Designing an antibody against an anti-sigma F factor antagonist

The target is an anti-sigma F factor antagonist from unclassified Eubacteriales, possibly one domain of the protein.

Target sequence: MKLVYKCIGKNMVVKFIGEIDHHQSKTVREEIDSVIYNDNIKNIIFDFSNVDFMDSSGIGMILGRYKKVEDKDGKIFLVNVRGNLDDIFKISGLYSVAQKYNTVSEALEVV

Starting antibody variable domains: VH: EVQLVESGGGLVKPGGSLKLSCAASGFTFSSYEMSWVRQTPEKRLEWVAMISYNGSRKYYPDSVKGRFTISRDNAKNTLYLQMSSLRSEDTAMYYCARLLLSGGFDYWGQGTLVTVSA VL: DIQMTQSPASQSASLGESVTITCLASQTVDIYVAWYQQKPGKSPQLLIYAMNILKDGVPSRFSGSGSGTKFSFKISSLQAEDFVSYYCQQHSDIPWTFGGGTKLEIK

Predicted starting complex, target first:
């Protein structure tokens, strides 16, 4: 699994490449948190276009990042969510704390 | 109603083998990660194994790695734990547990007792 | 491996009082702490996960707080059924690990 990101103002766009599982979740969380702190990130856009598998560690990672930005009225956006992943996000209740959009550009227009 | 019912526990000698089963009902079994957690006679809780929704990922602590194998049959709504090379420190109540969204265990069975004694 | 040091090991209290149980993690566990109740002869039951989220059906007198390495679990206005055992658990890193437990006894 590889994490690619870029910052656009106070917005962090995070793209996952590959599979997100329990072995990698701590490293992923720490990398994202370092960027949040160092670049004073308010909003996070998670791009799932290259994710074929995610378990509960990925769901937990997103929830934890919501809690980290919530204090400064930051928002979590989920983009390019397809197929089985969309069903998992619905069942998990993740859409109650994060907003679904089709593309990164659409999410950036609302920030 | 979510139910998890373990079976297969018993008395076994050191070095022996045992296979535990957990029958699941009241939820879509194939949509959940599942785990085994044990409680020792000293009441210590220890995570033992976890398996992903489709069985493609299996996780173990070092204390049981290489001796225990978790598996699932989603067509039969059943979780398994194959234990081998059993030691006295493996004596415990073994619980089948369902993982919640954030990695907690939201439903537990009633347990099956495994006793490893000479 | 992350060690969870739970304190106290036992606690006496009276009905209607409040109690706080603490868990210290040997490394940061972010927000990923769960709290369980275990009645004698029964399996553990989840009360709180992700530090402060109550599982559905859990009374509001139970609460959790903390972050990083220090976590607290509080029971306000103790009721008779609350005098049982409690465990914390980190679910940040595999292997997932539990605290040693706290037995709550009626004074």
């Amino acid at each position: 699994m590889k994490l690619v990101y870029k910052c656009i103002g106070k917005n962090m766009v995070v793209k996952f490449i590959g599979e997100i599982d329990h072995h990698q979740s701590k490293t992923v969380r720490e990398e994202i948190d370092s960027v949040i702190y160092n670049d004073n990130i308010k909003n996070i856009i998670f791009d799932f276009s290259n994710v074929d598998f995610m378990d509960s560690s990925g769901i937990g990672m997103i929830l934890g990042r919501y809690k980290k930005v919530e204090d400064k009225d930051g928002k979590i956006f989920l983009v390019n969510v397809r197929g089985n992943l969309d069903d998992i996000f619905k069942i998990s209740g993740l859409y109650s704390v994060a907003q679904k959009y089709n593309t990164v550009s659409e999410a950036l227009e609302v920030v | 109603e979510v139910q998890l019912v373990e079976s297969g526990g018993g008395l076994v000698k050191p070095g022996g083998s045992l296979k535990l089963s957990c029958a699941a009902s009241g939820f879509t079994f194939s949509s959940y990660e599942m785990s085994w957690v044990r409680q020792t006679p000293e009441k210590r809780l220890e995570w033992v194994a976890m398996i992903s929704y489709n069985g493609s990922r299996k996780y173990y602590p070092d204390s049981v790695k290489g001796r225990f194998t978790i598996s699932r049959d989603n067509a039969k709504n059943t979780l398994y734990l194959q234990m081998s090379s059993l030691r006295s420190e493996d004596t415990a109540m073994y619980y089948c547990a369902r993982l919640l969204l954030s990695g907690g265990f939201d439903y537990w069975g009633q347990g099956t007792l495994v006793t490893v004694s000479a | 491996d992350i060690q969870m040091t739970q304190s106290p090991a036992s606690q006496s209290a009276s009905l209607g009082e409040s109690v706080t149980i603490t868990c210290l993690a040997s490394q940061t566990v972010d927000i990923y702490v769960a709290w369980y109740q275990q009645k004698p002869g029964k399996s553990p039951q989840l009360l709180i996960y992700a530090m402060n989220i109550l599982k559905d059906g859990v009374p509001s007198r139970f609460s959790g707080s903390g972050s990083g390495t220090k976590f607290s679990f509080k029971i306000s206005s103790l009721q008779a059924e609350d005098f049982v055992s409690y465990y914390c658990q980190q679910h940040s890193d595999i292997p997932w690990t539990f605290g040693g437990g706290t037995k709550l006894e009626i004074k």

The target's site spans loops carrying E19, D21, H22, H23 and F53 to D55, and helices carrying basic K26, R29, R65 and K67 alongside nonpolar I59, L63, I88 and I91. Antibody residues are labelled heavy or light and numbered sequentially along each chain. Nothing here is measured: structures and outcomes alike are computer predictions. Each variant modifies the working design, the best so far.

1. Q: Heavy S56 grazes target F53. How is binding affected by heavy S56A? A: It isn't, really, in the prediction, so the starting design stays. The alanine has no steady contact, while the light A50 backbone gains a hydrogen bond to target K67. The serine hydroxyl seems dispensable.

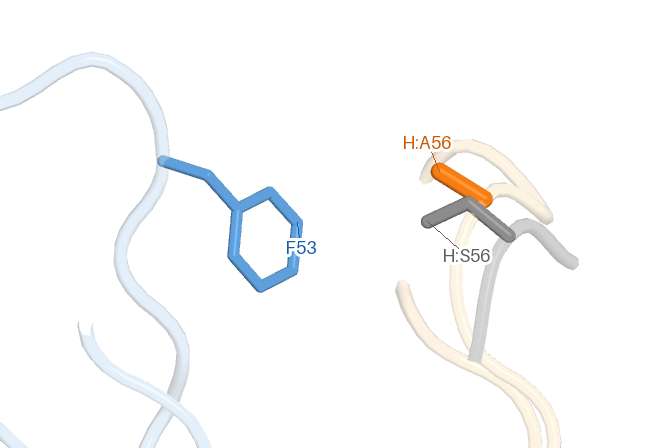
Heavy S56A near target F53, with the old side chain gray, the new one orange and target residues blue. Here and below, any dashes link polar atoms that lie close in one sampled model; a bond that most other predictions lack is treated as absent in the text.

2. Q: Heavy Y53 rests on target F53, and light I31 on target G64 and K67. Light N52 hydrogen-bonds to target K67, and light D93 forms salt bridges with target K26 and R29. Does heavy Y53E + light I31Y + light N52Y + light D93P strengthen or weaken the complex? A: It is predicted to weaken it greatly and is discarded. No reliable pose emerges. Lost salt bridges or crowding near target K67 could contribute, but the effects cannot be separated.

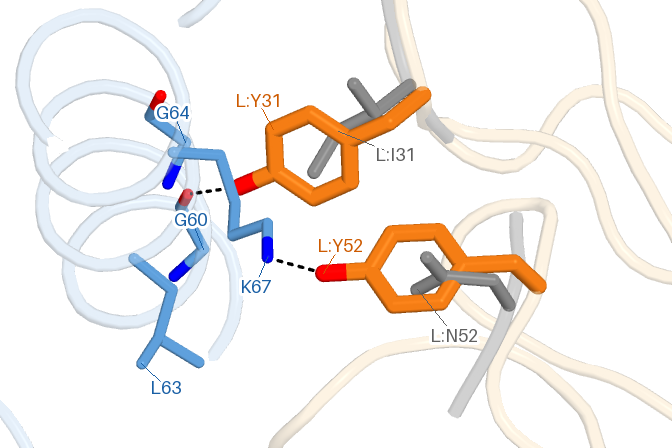
Light I31Y + light N52Y near target G60, L63, G64 and K67.

3. Q: Light I94 lies against target H23. Would light I94V change binding? A: Essentially no, by prediction, and it is not kept. Valine touches neighbouring target H22 instead, suggesting that either branched side chain suits these histidines.

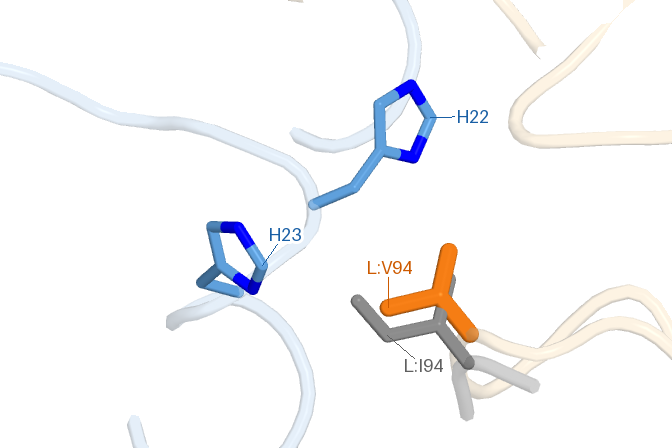
Light I94V beside target H22 and H23.

4. Q: Heavy L101 touches target I59, and light D30 pairs with target R29, R65 and K68. Light Y32 contacts target R29 and G60, and light S92 hydrogen-bonds to that arginine. What does heavy L101S + light D30Y + light Y32D + light S92A do to complex formation? A: It is predicted to disfavour it strongly, so the working design stands. The antibody cannot be placed with confidence, perhaps because nonpolar contact and several partners of target R29 go at once.

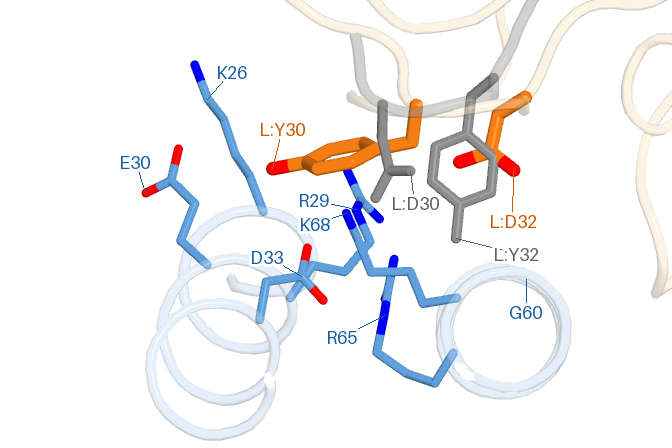
Light D30Y + light Y32D near target R29, G60, R65 and K68.

5. Q: Light I53 sits against target L63 and K67. Does light I53L give the target a stronger partner? A: No, a predicted equivalent, which is not adopted. Leucine keeps both contacts, as its similar size suggests. The salt bridge from light D30 to target K68 disappears without evident cost.

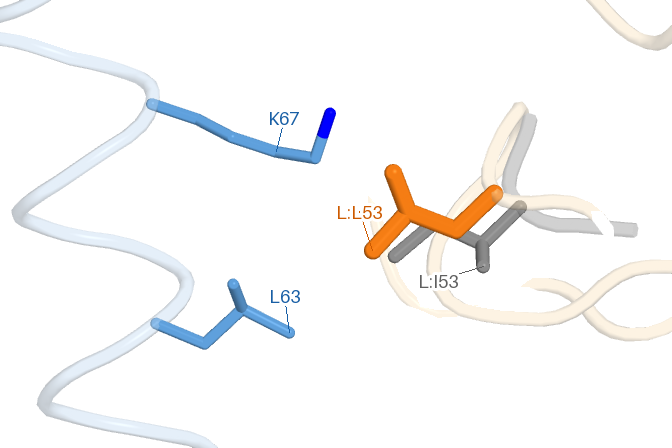
Light I53L beside target L63 and K67.

6. Q: Heavy L101 touches target I59, light Y32 meets target R29 and G60, light M51 has no steady contact, and light N52 hydrogen-bonds to target K67. Is the binder improved by heavy L101W + light Y32L + light M51E + light N52D? A: It appears so in the prediction, and this becomes the working design. The tryptophan spreads across target D55, S56, I59, I88, I91 and S92. Both new acids form salt bridges with target K67, while light L32 touches target G60 without tyrosine's hydrogen bond to its backbone. Greater burial and charge pairing probably help, though no substitution can be credited alone.

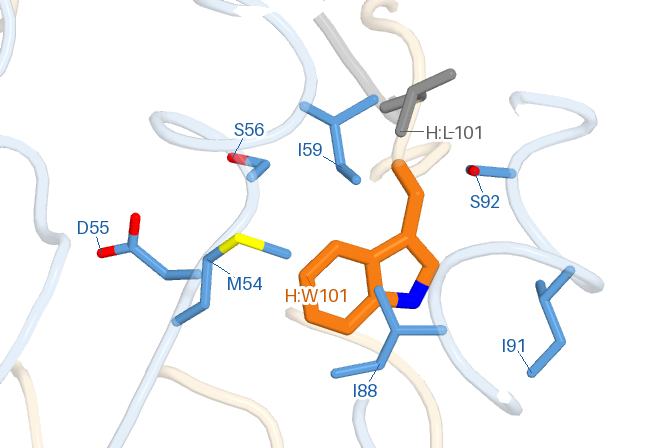
Heavy L101W among target M54, D55, S56, I59, I88, I91 and S92.

7. Q: Light H91 makes no lasting contact with the target. How is binding affected by light H91Y? A: Positively, as modelled, and it is carried forward. Tyrosine makes no lasting contact either, so direct interactions do not explain the gain. The backbones of light A50 and S92 gain hydrogen bonds to target K67 and R29, respectively, which may reflect better seated loops.

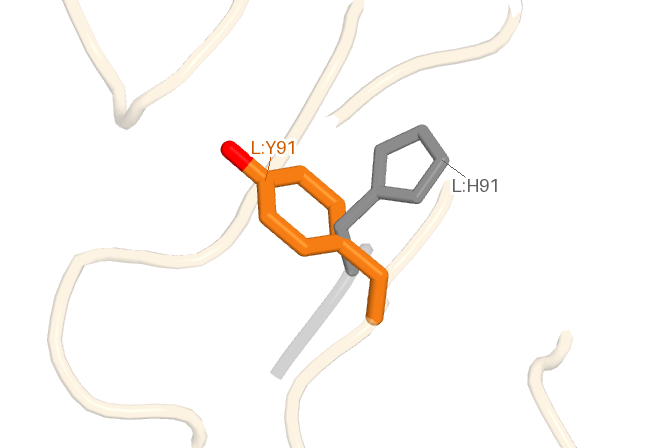
Light H91Y, with no target residue close enough to draw.

8. Q: Heavy Y59 touches target H22 and H23, and heavy W101 covers the patch around target I88. Light D30 pairs with target R29 and R65, and light E51 with target K67. Does heavy Y59H + heavy W101H + light D30M + light E51Y strengthen or weaken the complex? A: It weakens the predicted complex severely and is dropped. The pose is too uncertain to interpret. Smaller, more polar rings and the removal of acids are plausible causes.

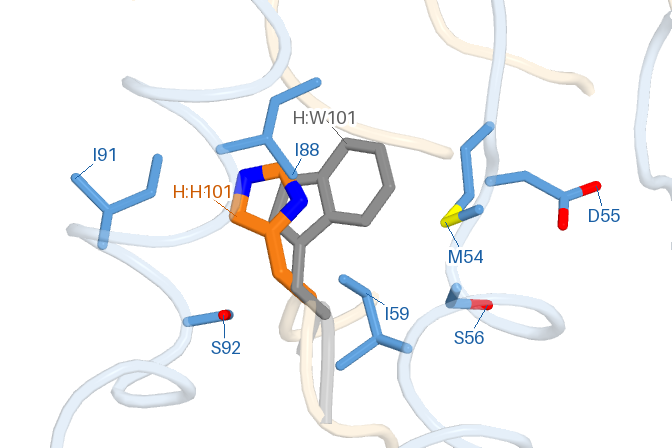
Heavy W101H near target M54, I59, I88 and I91.

9. Q: Heavy S52 only brushes target F53, as heavy L100 does target S56. Would heavy S52R + heavy L100A change binding? A: Yes, it is predicted to be stronger, and both join the working design. The arginine forms salt bridges with target E19 and D21 and leans on target F53, while heavy Y53 gains a hydrogen bond to the target M54 backbone. The alanine remains peripheral. Reaching the acidic loop is the likelier explanation, although neither substitution is tested alone.

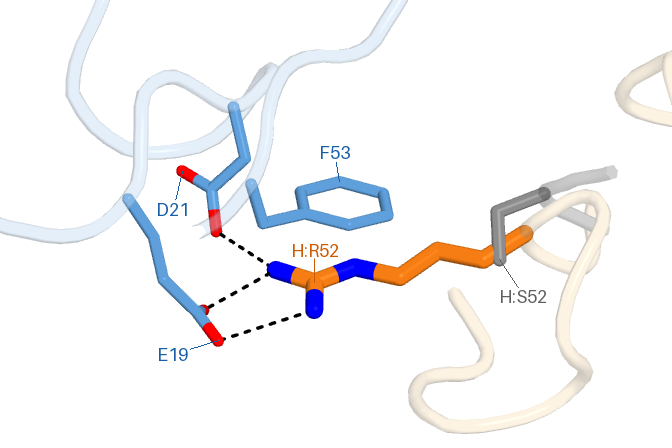
Heavy S52R beside target E19, D21 and F53.

10. Q: Heavy R52 pairs with target E19 and D21, heavy N54 skims target F53, heavy W101 covers the nonpolar patch, and light E51 pairs with target K67. What does heavy R52S + heavy N54D + heavy W101F + light E51D do to complex formation? A: It is predicted to disfavour it and is set aside. Heavy S52, heavy D54 and light D51 lack steady contacts. Phenylalanine touches target F53, I88, I91 and S92 but loses target M54 to S56. Shorter reach and lost salt bridges probably share the blame.

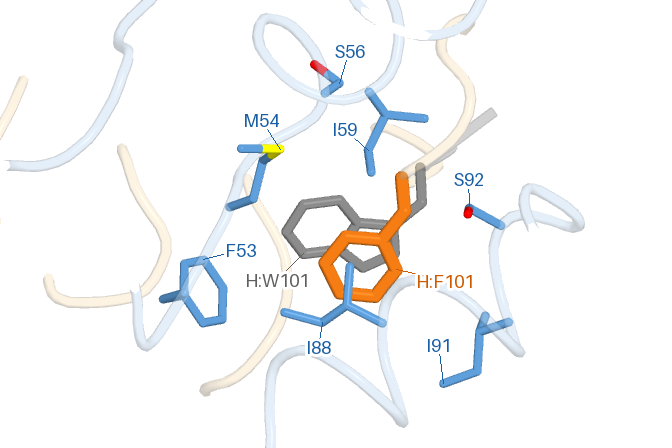
Heavy W101F near target F53, M54, I88, I91 and S92.

11. Q: Light S92 hydrogen-bonds to target R29 through both side chain and backbone. Does light S92R give the target a stronger partner? A: No, a far weaker one by prediction, so serine stays. The backbone bond survives, but the side-chain bond goes and the new arginine presses against target R29. Repulsion between the positive charges is the likely cost.

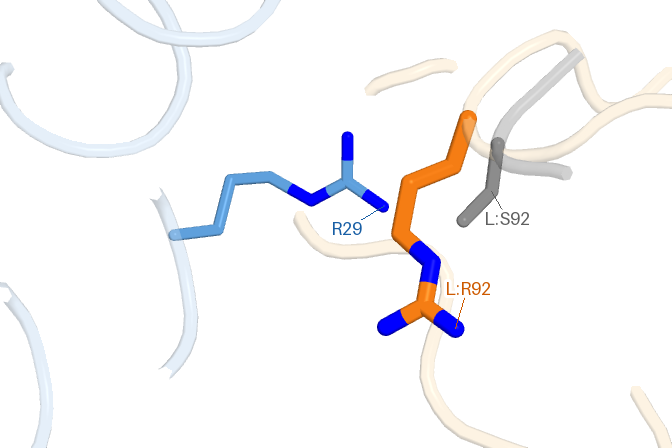
Light S92R beside target R29.

12. Q: Heavy R52 pairs with target E19 and D21, heavy L99 grazes target H22 and S56, and light E51 and D52 pair with target K67. Is the binder improved by heavy R52S + heavy L99D + light E51A + light D52N? A: It appears not; predicted binding worsens, and the working design stands. Those salt bridges all vanish, though light N52 hydrogen-bonds to target K67 and heavy S52 touches target F53. Heavy D99 scarcely reaches the target. As in variant 10, lost charge pairing is a reasonable inference.

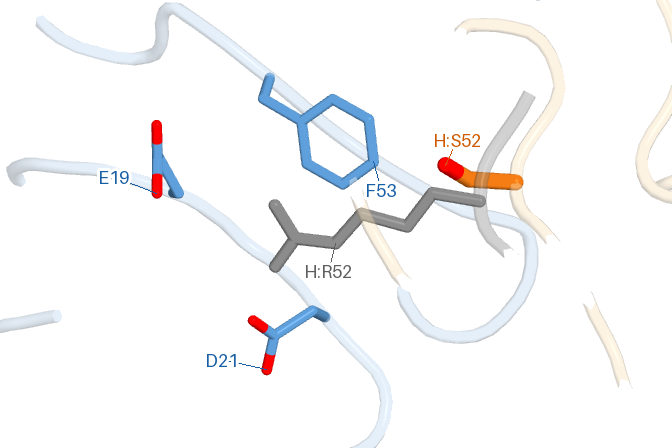
Heavy R52S beside target E19, D21 and F53.

13. Q: Heavy Y53 lies on target F53 and hydrogen-bonds to the target M54 backbone. How is binding affected by heavy Y53N? A: Hardly at all, as computed, and tyrosine is retained. Asparagine loses the bond and most of the packing, suggesting that these contacts contribute little.

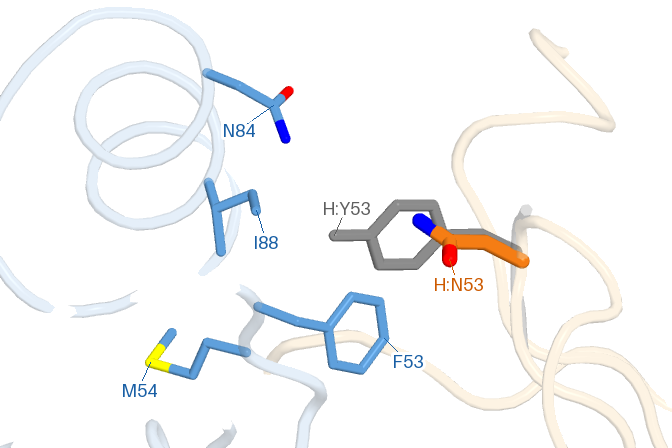
Heavy Y53N near target F53, M54, N84 and I88.

14. Q: Light A50 hydrogen-bonds through its backbone to target K67. Does light A50F strengthen or weaken the complex? A: It is predicted to weaken it sharply and is rejected. The bond persists and the ring meets target L63, G64 and K67. However, light I31 loses target G64, heavy W101 loses target M54, and heavy R52 trades target D21 for D55. The added bulk seems to shift the wider interface.

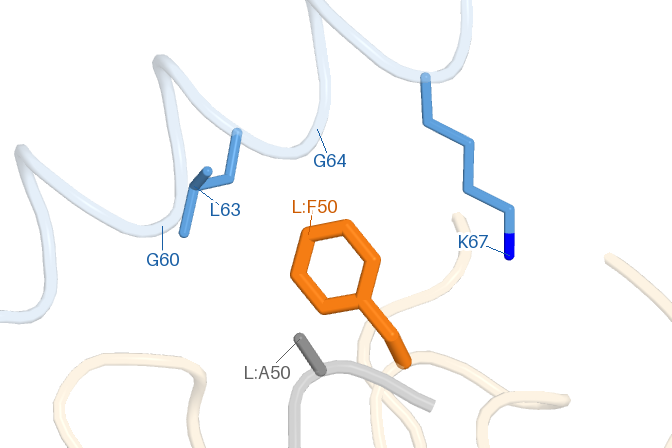
Light A50F near target G60, L63, G64 and K67.

15. Q: Heavy Y53 contacts target F53 and M54, heavy W101 covers the nonpolar patch, and heavy S102 brushes target I59 and S92. Light D30 pairs with target R29 and R65. Would heavy Y53R + heavy W101F + heavy S102A + light D30W change binding? A: Yes, it is expected to be much weaker, and none is kept. No dependable pose results. Variants 4 and 8 fare similarly and also replace light D30 while shrinking heavy position 101, which casts suspicion on both changes.

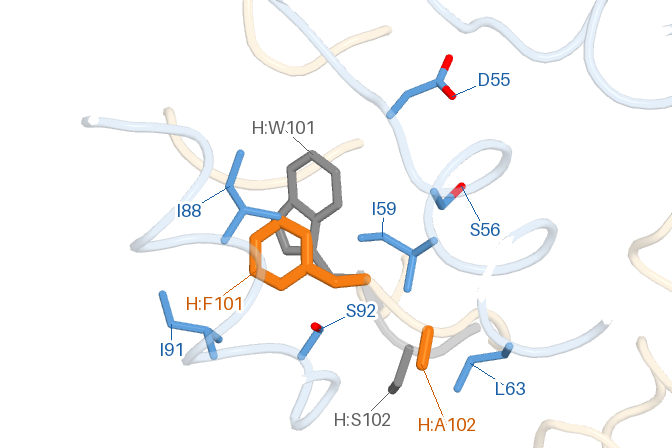
Heavy W101F + heavy S102A near target I59, L63, I88, I91 and S92.

16. Q: Light T28 just reaches target K26. What does light T28W do to complex formation? A: It is predicted to leave it about the same, so threonine stays. Tryptophan lies across target K26, R29 and E30, but covering these charged, probably exposed residues seems to earn little.

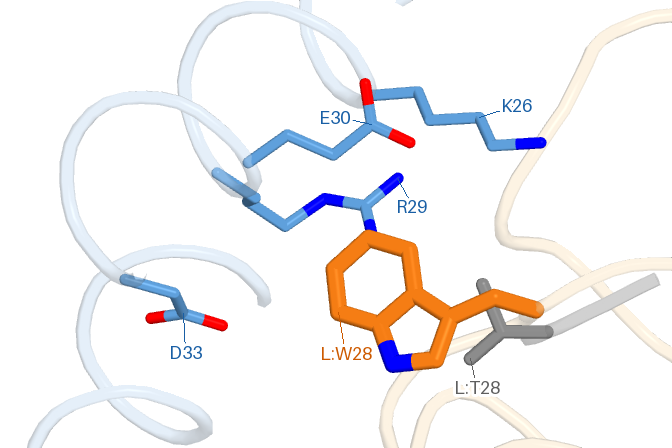
Light T28W near target K26, R29, E30 and D33.

The best design is variant 9, predicted to bind far better than the start, with a confidently modelled interface. It carries heavy S52R + L100A + L101W and light Y32L + M51E + N52D + H91Y.

Final sequence: VH: EVQLVESGGGLVKPGGSLKLSCAASGFTFSSYEMSWVRQTPEKRLEWVAMIRYNGSRKYYPDSVKGRFTISRDNAKNTLYLQMSSLRSEDTAMYYCARLAWSGGFDYWGQGTLVTVSA VL: DIQMTQSPASQSASLGESVTITCLASQTVDILVAWYQQKPGKSPQLLIYAEDILKDGVPSRFSGSGSGTKFSFKISSLQAEDFVSYYCQQYSDIPWTFGGGTKLEIK

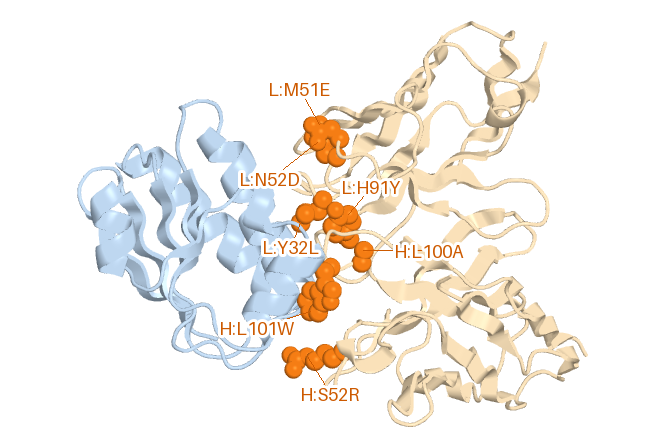
The final complex, with the target pale blue, the antibody pale orange and side chains that differ from the start as orange spheres.

The predictions favour a large aromatic at heavy 101, with tryptophan reaching target M54, I88 and I91. They also favour complementary charges: arginine at heavy 52 for target E19 and D21, acids at light 51 and 52 for target K67, and aspartate at light 30 for target R29 and R65. These preferences are inferred from combined substitutions. In the final model, heavy E33, M50 and Y59 and light I94 and W96 also surround target H22, while light D93 pairs with target K26.

Single substitutions favour tyrosine at light 91 and keeping the small alanine and serine at light 50 and 92. The predictions argue against bulk at light 50, positive charge beside target R29, and stripping several salt bridges together. They show little response to the changes tried at heavy 53 and 56 or light 28, 53 and 94 when each is made alone, so adding a contact need not improve predicted binding.